Client: The target is a bacterial RNA-binding S4 domain-containing protein: MAKVFQLAREDIRLDALLKEAGIASSGGEAKHLIQSGQVRVDGAVELRRSTRLGPGMTVRVGPHELRLAGPPASPTP
The binder is a nanobody, numbered sequentially along the chain, with this starting sequence: QVQLQESGGGLVQPGGSLRLSCAASGTGANLRRAGWYRQAPGKERELVASIGGDGGTYYAESVEGRFTISRDNVKNTLYLQMNSLKPEDTAMYYCRDYIRDSWGQGTQVTVSS

Here is the predicted structure of the unmutated complex.
Amino acid sequence: MAKVFQLAREDIRLDALLKEAGIASSGGEAKHLIQSGQVRVDGAVELRRSTRLGPGMTVRVGPHELRLAGPPASPTP
Amino acid sequence: QVQLQESGGGLVQPGGSLRLSCAASGTGANLRRAGWYRQAPGKERELVASIGGDGGTYYAESVEGRFTISRDNVKNTLYLQMNSLKPEDTAMYYCRDYIRDSWGQGTQVTVSS
């Protein structure tokens, strides 16, 4: 089941994404997941923990699937 | 190391069209995850459109339906087709490679009214 991840800014590092989404509990765990080949970005294995992602991109790690959405529009007061 | 060069900017009347190009070169150059940003005088640089590795696209609300991002993987070139241009689209437009976090030098788009 794909989960929408709402970006706070216009991009995010892959390792930061895994931490903020709760998939990894630490930077070290995120690094391990990425560098062991367990993370796919837009269908391709991604080994670079510092690669950037923006809106419209999809990350898969095990049972987790994240679709990145752009920063929110101005919220209704 | 990736170098990005934008082109295709210029002066255009409101309602007009322009097509921007961004050529990528250098070791390992590709534009699998890339986007166009713009910066108007006195404002922060903002994301205009992005394209992911599977061809998925995103557009800022202000340009949805008017701009189209596309990519030629053989030429390693990113495009932005800009239609129905408005004075508020006036800005320096930048190409970005998300994979290596590289930026182009920018191409000026001016929509005169």
Structures and binding outcomes here are all computer predictions, with affinity inferred from how a model rates each interface; nothing has been measured. The first mutant is G52S/G56Y, two glycines in CDR2 that both gain side chains. How does it compare with the starting design?

Consultant: Predicted affinity is much higher, so G52S/G56Y becomes the incumbent. In the start, G52 only grazes target D42 and M57, and G56 has no steady contact. Now S52 packs against target M57, and Y56 lies against target P55 and G56. Some contacts elsewhere disappear, including the hydrogen bond from S50 to the backbone of target P55. A likely reason for the net gain is that side chains now cover a surface the glycines left bare, though the pair can't be split into separate contributions.

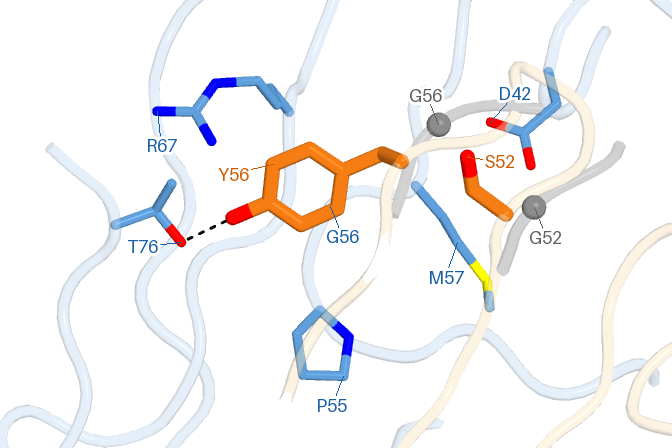
Close-up of G52S/G56Y, with the old side chains in gray, the new ones in orange and target residues including D42, P55, G56 and M57 in blue. The close-ups each come from a single predicted structure, whose polar contacts are dashed; only those that persist from model to model count as bonds in the text.

Client: Next is S52T, which adds one methyl group to the new serine. What does that do?

Consultant: Predicted affinity is lower, and the incumbent keeps S52. T52 still packs on target M57 and also reaches target G56, so its own contacts look slightly broader. However, the neighbouring Y56 no longer packs on target P55. The extra bulk may crowd that tyrosine, but this is only an inference.

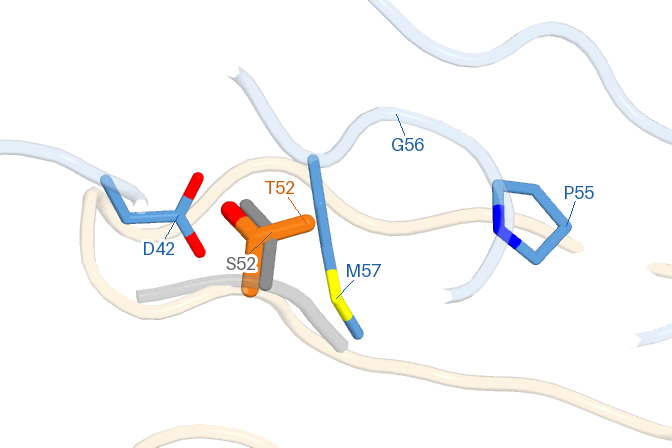
Close-up of S52T beside target D42, P55, G56 and M57.

Client: Moving to CDR3, the mutant R96Y/Y98Q trades an arginine for a tyrosine and a tyrosine for a glutamine. Where does it land?

Consultant: Much lower in predicted affinity, so neither mutation is kept. In the incumbent, R96 forms a salt bridge with target D11 and packs on target R52, despite the like charge there. Y98 packs on target R52, L53 and M57, while its backbone hydrogen-bonds with target T51 and R52. The model can't place either replacement reliably. Losing R96's positive charge opposite D11 and losing Y98's ring are both plausible costs, but this mutant doesn't separate them.

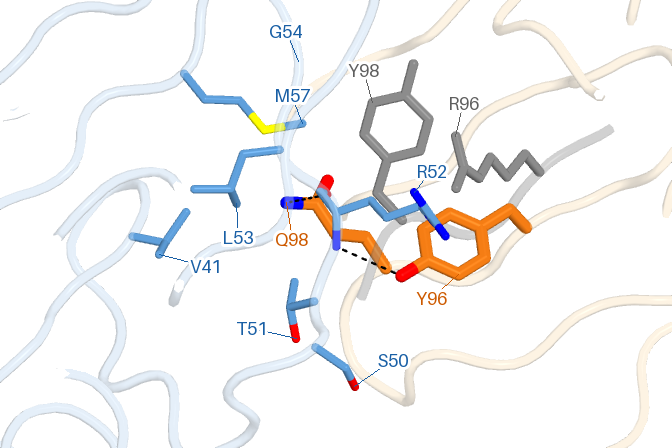
Close-up of R96Y/Y98Q near target T51, R52, L53, G54 and M57.

Client: Back in CDR2, D54N/Y56L removes a negative charge and swaps the new tyrosine for leucine. Is that mutant any different from the incumbent?

Consultant: It is: predicted affinity is lower, and the incumbent stands. D54 sits close to target D42, where two negative charges should repel. N54 removes that clash and packs on D42. Y56, by contrast, packs on target P55 and G56, whereas L56 only brushes G56. Leucine lacks the tyrosine's broad aromatic face, which may outweigh any relief at position 54, but the two effects arrive together.

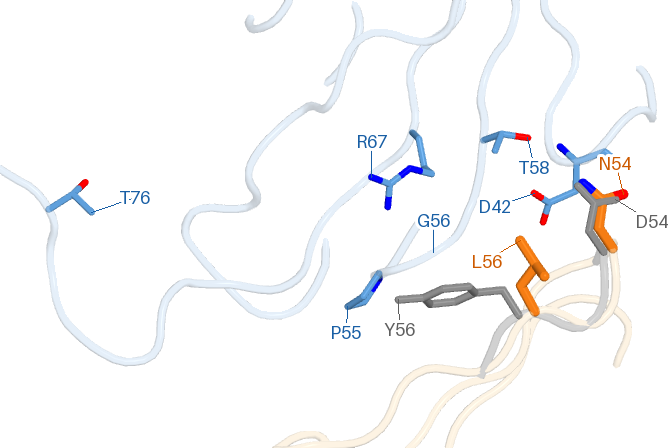
Close-up of D54N/Y56L, with target D42, P55 and G56 among the residues drawn.

Client: Then Y58D/D101N: an aromatic residue in CDR2 becomes acidic, and an aspartate in CDR3 becomes its neutral amide. What is the prediction?

Consultant: Predicted affinity is much lower, and both mutations are dropped. Y58 packs on target P55 and G70; D58 keeps only the P55 contact. D101 packs on target R52 and forms a salt bridge with it; N101 still packs there but, being uncharged, can't keep the salt bridge. Each change gives something up, and nothing here shows which costs more.

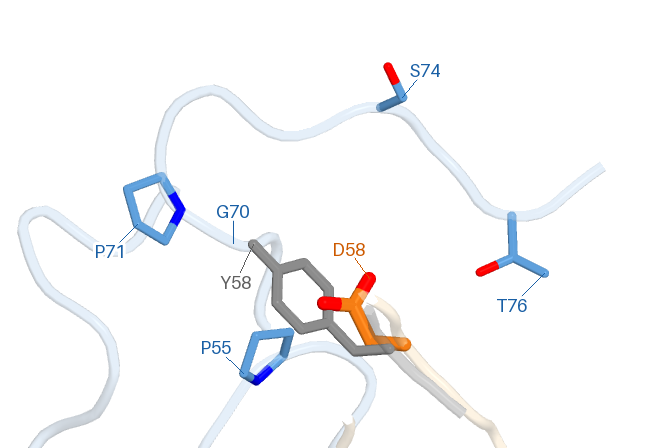
Close-up of Y58D, with target P55, G70 and P71 among the residues drawn.

Client: Y98D changes Y98 alone, this time to an acidic residue. What happens?

Consultant: Predicted affinity drops by a large margin, and the incumbent keeps Y98. With no second mutation to share the blame, the loss belongs to this position. The tyrosine's packing on target R52, L53 and M57 gives way to an aspartate the model can't position with confidence. The probable reason is that a small, charged side chain can't replace a large aromatic one.

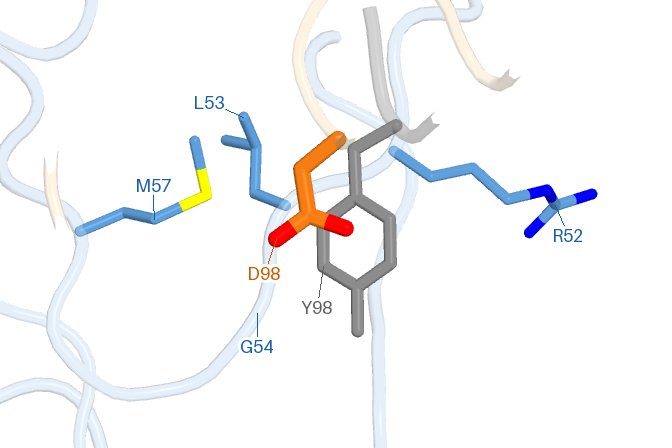
Close-up of Y98D near target R52, L53, G54 and M57.

Client: I51Y/S52N puts a larger side chain at each of two adjacent CDR2 positions. Does the interface accommodate them?

Consultant: Apparently not: predicted affinity is much lower, and the mutant is set aside. I51 makes only slight contact with target M57 in the incumbent, while S52 packs on it. Neither new side chain gets a trustworthy position, so the contacts don't explain the result. Added bulk is one possible cause, and the two mutations can't be told apart.

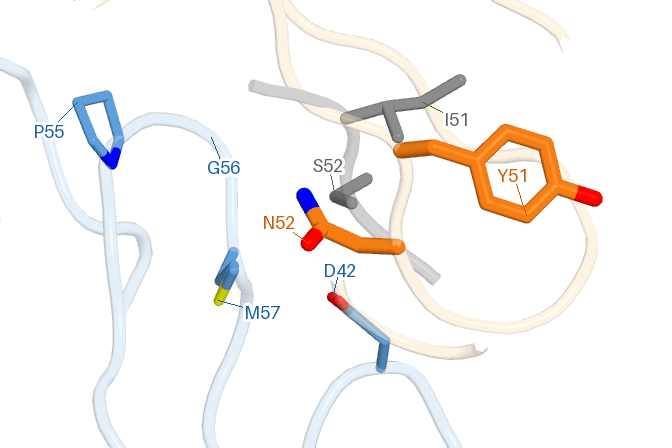
Close-up of I51Y/S52N beside target D42, P55, G56 and M57.

Client: R33A cuts a CDR1 arginine back to a methyl group. How much does that matter?

Consultant: A great deal: predicted affinity is much lower, and R33 stays. This arginine packs on target V41 and M57, forms a salt bridge with target E46, and hydrogen-bonds to target T51 and the backbone of target R52. A33 keeps only the packing on M57. Y98 also loses its backbone hydrogen bond to T51, although it gains packing on target G54. Alanine has neither the charge nor the reach to stand in for arginine, which probably accounts for the drop.

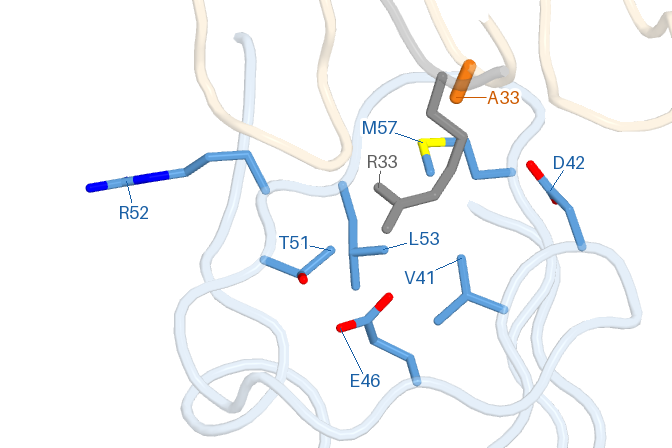
Close-up of R33A, with target V41, E46, T51, R52 and M57 among the residues drawn.

Client: G53R goes the other way, placing a long, positively charged side chain where CDR2 has a glycine close to target D42. Does the opposite charge help?

Consultant: No, predicted affinity is much lower, and G53 remains. The glycine's backbone hydrogen bond to D42 survives, and R53 even packs on D42 and target A44. Yet the nanobody's R32, in CDR1, loses its hydrogen bond to the D42 backbone. The bulky newcomer may be disturbing an arrangement that suits a glycine, so extra contact doesn't guarantee a better prediction.

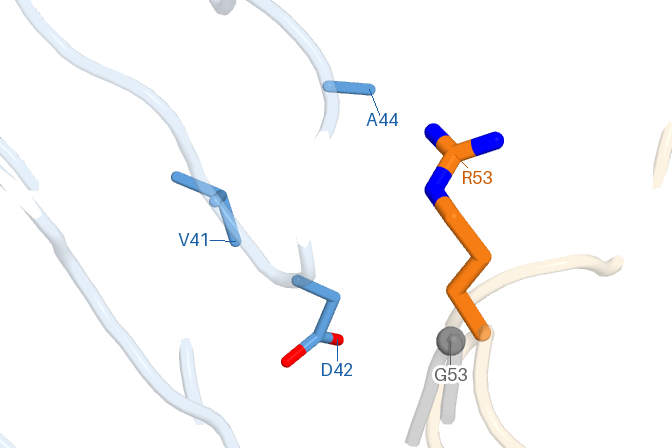
Close-up of G53R beside target V41, D42 and A44.

Client: S52G/Y98W returns position 52 to glycine and enlarges the CDR3 aromatic. Is tryptophan a workable substitute?

Consultant: This mutant gives no support for it. Predicted affinity is much lower, and the incumbent is unchanged. S52's packing on target M57 is lost from the confident picture, as are Y98's contacts with target T51, R52, L53 and M57, because neither replacement is placed reliably. Tryptophan may be too large for the space, but the loss of S52 clouds the verdict.

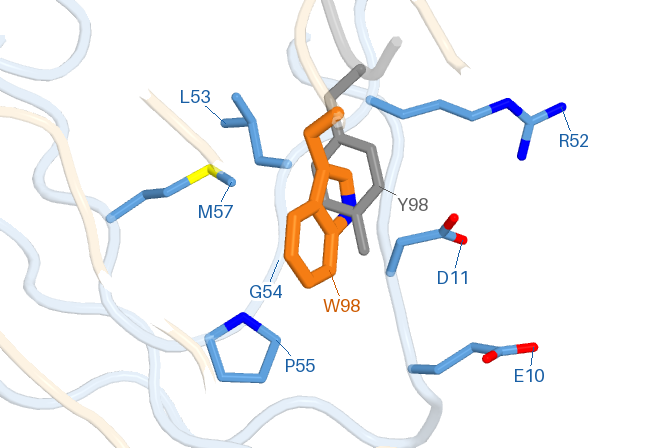
Close-up of Y98W, with target R52, L53, G54, P55 and M57 among the residues drawn.

Client: R33I/Y58F offers a greasy side chain in place of the CDR1 arginine and removes only the hydroxyl from Y58. How does that pair fare?

Consultant: Much lower predicted affinity again, so R33 and Y58 both stay. Isoleucine can't form R33's salt bridge with target E46, which is consistent with the loss seen for R33A. Y58 normally packs on target P55 and G70, but neither F58 nor I33 has a dependable position. The cost of phenylalanine on its own therefore remains unknown.

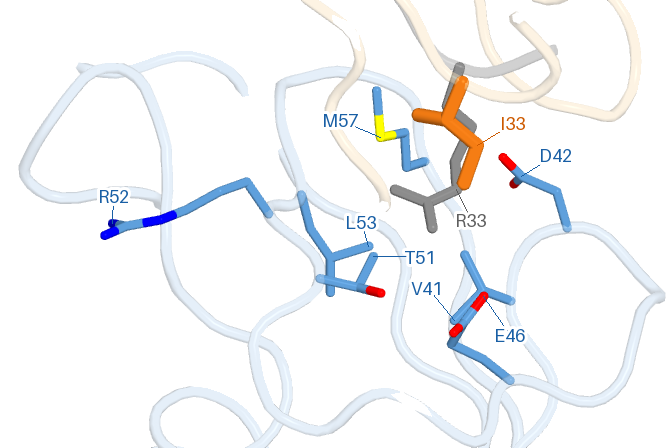
Close-up of R33I, with target V41, E46, T51, R52 and M57 among the residues drawn.

Client: I99T makes a CDR3 side chain more polar. Does that change the picture?

Consultant: Yes, predicted affinity is higher, and I99T joins G52S/G56Y in the incumbent. The backbone hydrogen bond from position 99 to target T51 is present before and after. What's new is that T99 packs on target R48. A polar side chain may simply suit this charged neighbour better than isoleucine does.

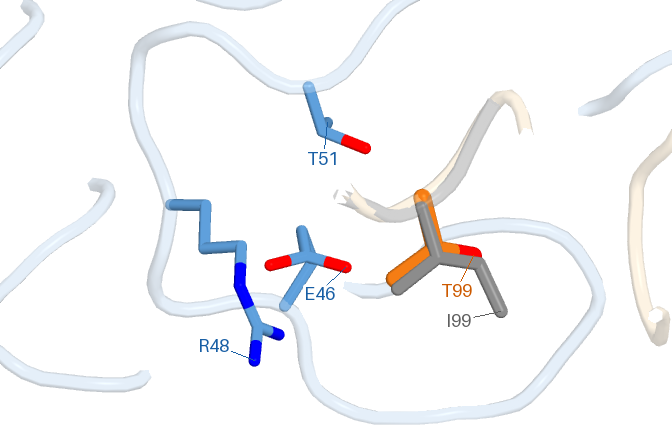
Close-up of I99T beside target E46, R48 and T51.

Client: On that new incumbent, S50V/G53N adds a hydrophobic side chain at one CDR2 position and a polar one at the glycine. What follows?

Consultant: Predicted affinity is much lower, and neither mutation is carried forward. V50 packs on target P55, which S50 only skims. N53 keeps the backbone hydrogen bond to target D42 and packs on it, but R32 loses its contacts with D42, and Y56 stops packing on P55. G53R disturbs R32 too, so a side chain at position 53 is a reasonable suspect. S50V itself isn't isolated.

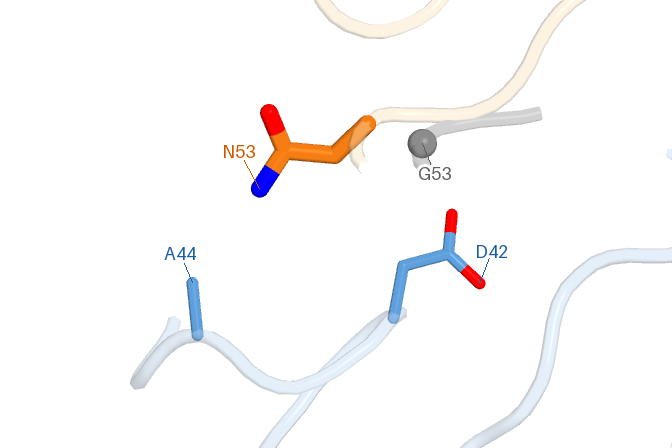
Close-up of G53N beside target D42 and A44.

Client: S50L/D54T tries a larger hydrophobic residue at position 50 and takes the negative charge off position 54. Where does that leave us?

Consultant: With a new incumbent: predicted affinity is higher. L50 packs on target G54, P55 and M57, well beyond S50's faint touch on P55. T54 packs on target D42 without the like charge D54 brought. Greasy contact in one place and less repulsion in the other both fit the gain, though their shares are unknown. Y56 loses its packing on P55 here as well, so that loss alone needn't sink a design.

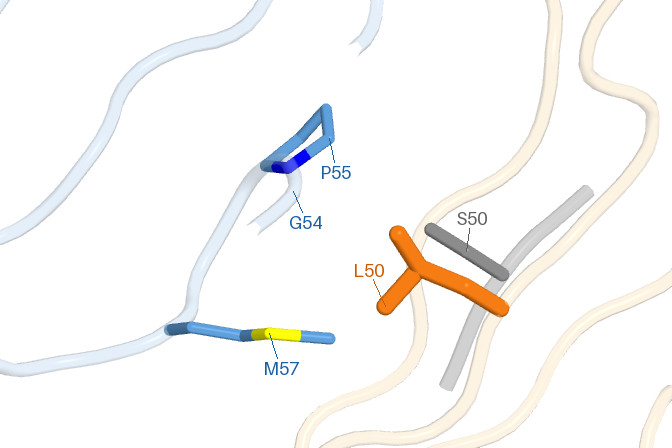
Close-up of S50L beside target G54, P55 and M57.

Client: G53R/Y98F revisits two positions, with arginine at 53 and a phenylalanine that differs from Y98 only by its missing hydroxyl. What is the result?

Consultant: Predicted affinity is much lower, and the incumbent holds. Neither new side chain is placed with confidence, so the contacts offer little explanation. G53R alone already costs a great deal in an earlier background, which could account for much of this. Whether phenylalanine could serve at position 98 stays open.

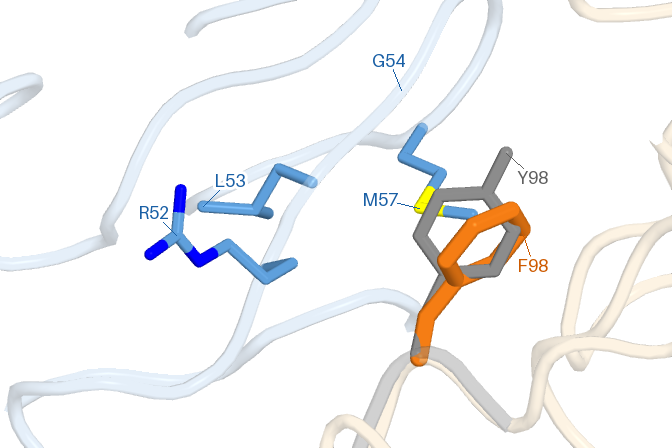
Close-up of Y98F, laid onto the earlier design's pose, near target R52, L53, G54 and M57.

Client: Last, T54N swaps one small polar residue for another. Does it matter which is there?

Consultant: Hardly: predicted affinity is about the same, and the incumbent keeps T54. Both side chains pack on target D42, and both are uncharged, which is probably what they need to share here.

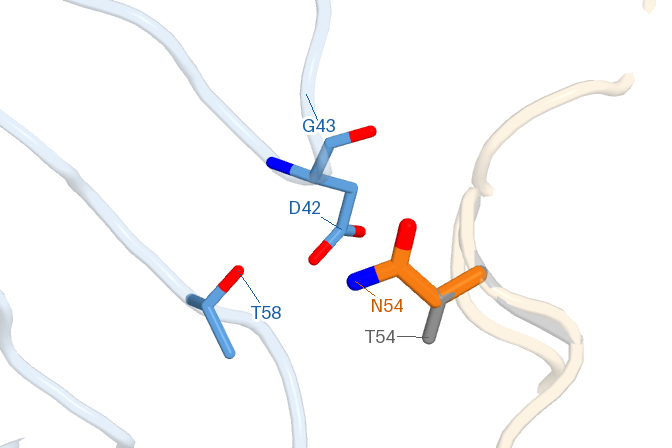
Close-up of T54N beside target D42, G43 and T58.

Client: Which design finishes as the best, and how far is it from the start?

Consultant: The best is the S50L/D54T mutant, which also carries G52S/G56Y and I99T. Its predicted affinity is much higher than that of the starting design.
Final nanobody sequence: QVQLQESGGGLVQPGGSLRLSCAASGTGANLRRAGWYRQAPGKERELVALISGTGYTYYAESVEGRFTISRDNVKNTLYLQMNSLKPEDTAMYYCRDYTRDSWGQGTQVTVSS

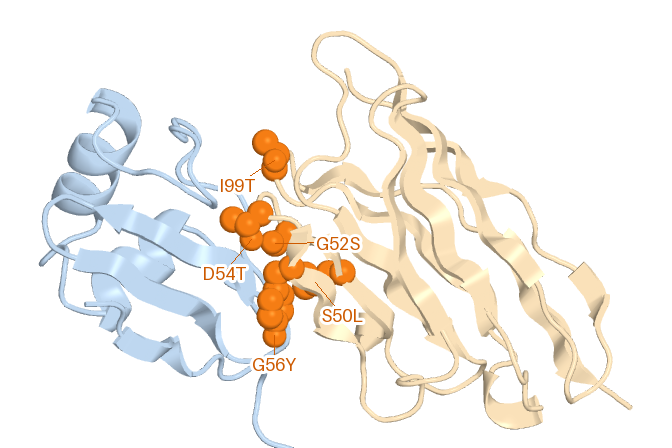
The whole final complex, with the target in pale blue, the nanobody in pale orange and the side chains that differ from the start as orange spheres.

Client: So what does this target want from a binder?

Consultant: The predictions favor a positively charged anchor at position 33, reaching target E46, T51 and R52; alanine alone there is costly. They also favor tyrosine at 98, against target R52, L53 and M57. Aspartate fails there by itself, while glutamine, tryptophan and phenylalanine were tried only alongside other mutations.

Around those anchors, charges should be matched: R96 faces target D11, and D101 faces target R52, though neither was tested alone. Near target D42, an uncharged threonine or asparagine at 54 looks preferable to aspartate, and position 53 is best left as glycine.

Against target P55, G56 and M57, the predictions favor leucine at 50, a small serine at 52, and tyrosines at 56 and 58. Of these, only serine over threonine at 52 rests on a single change. Threonine at 99 beats isoleucine, but its contact with target R48 is absent from the final model, so the reason is less secure than the result.

What to avoid is bulk at 53, lost charge at 33, a small acidic residue at 98, and the assumption that more contact always means tighter predicted binding.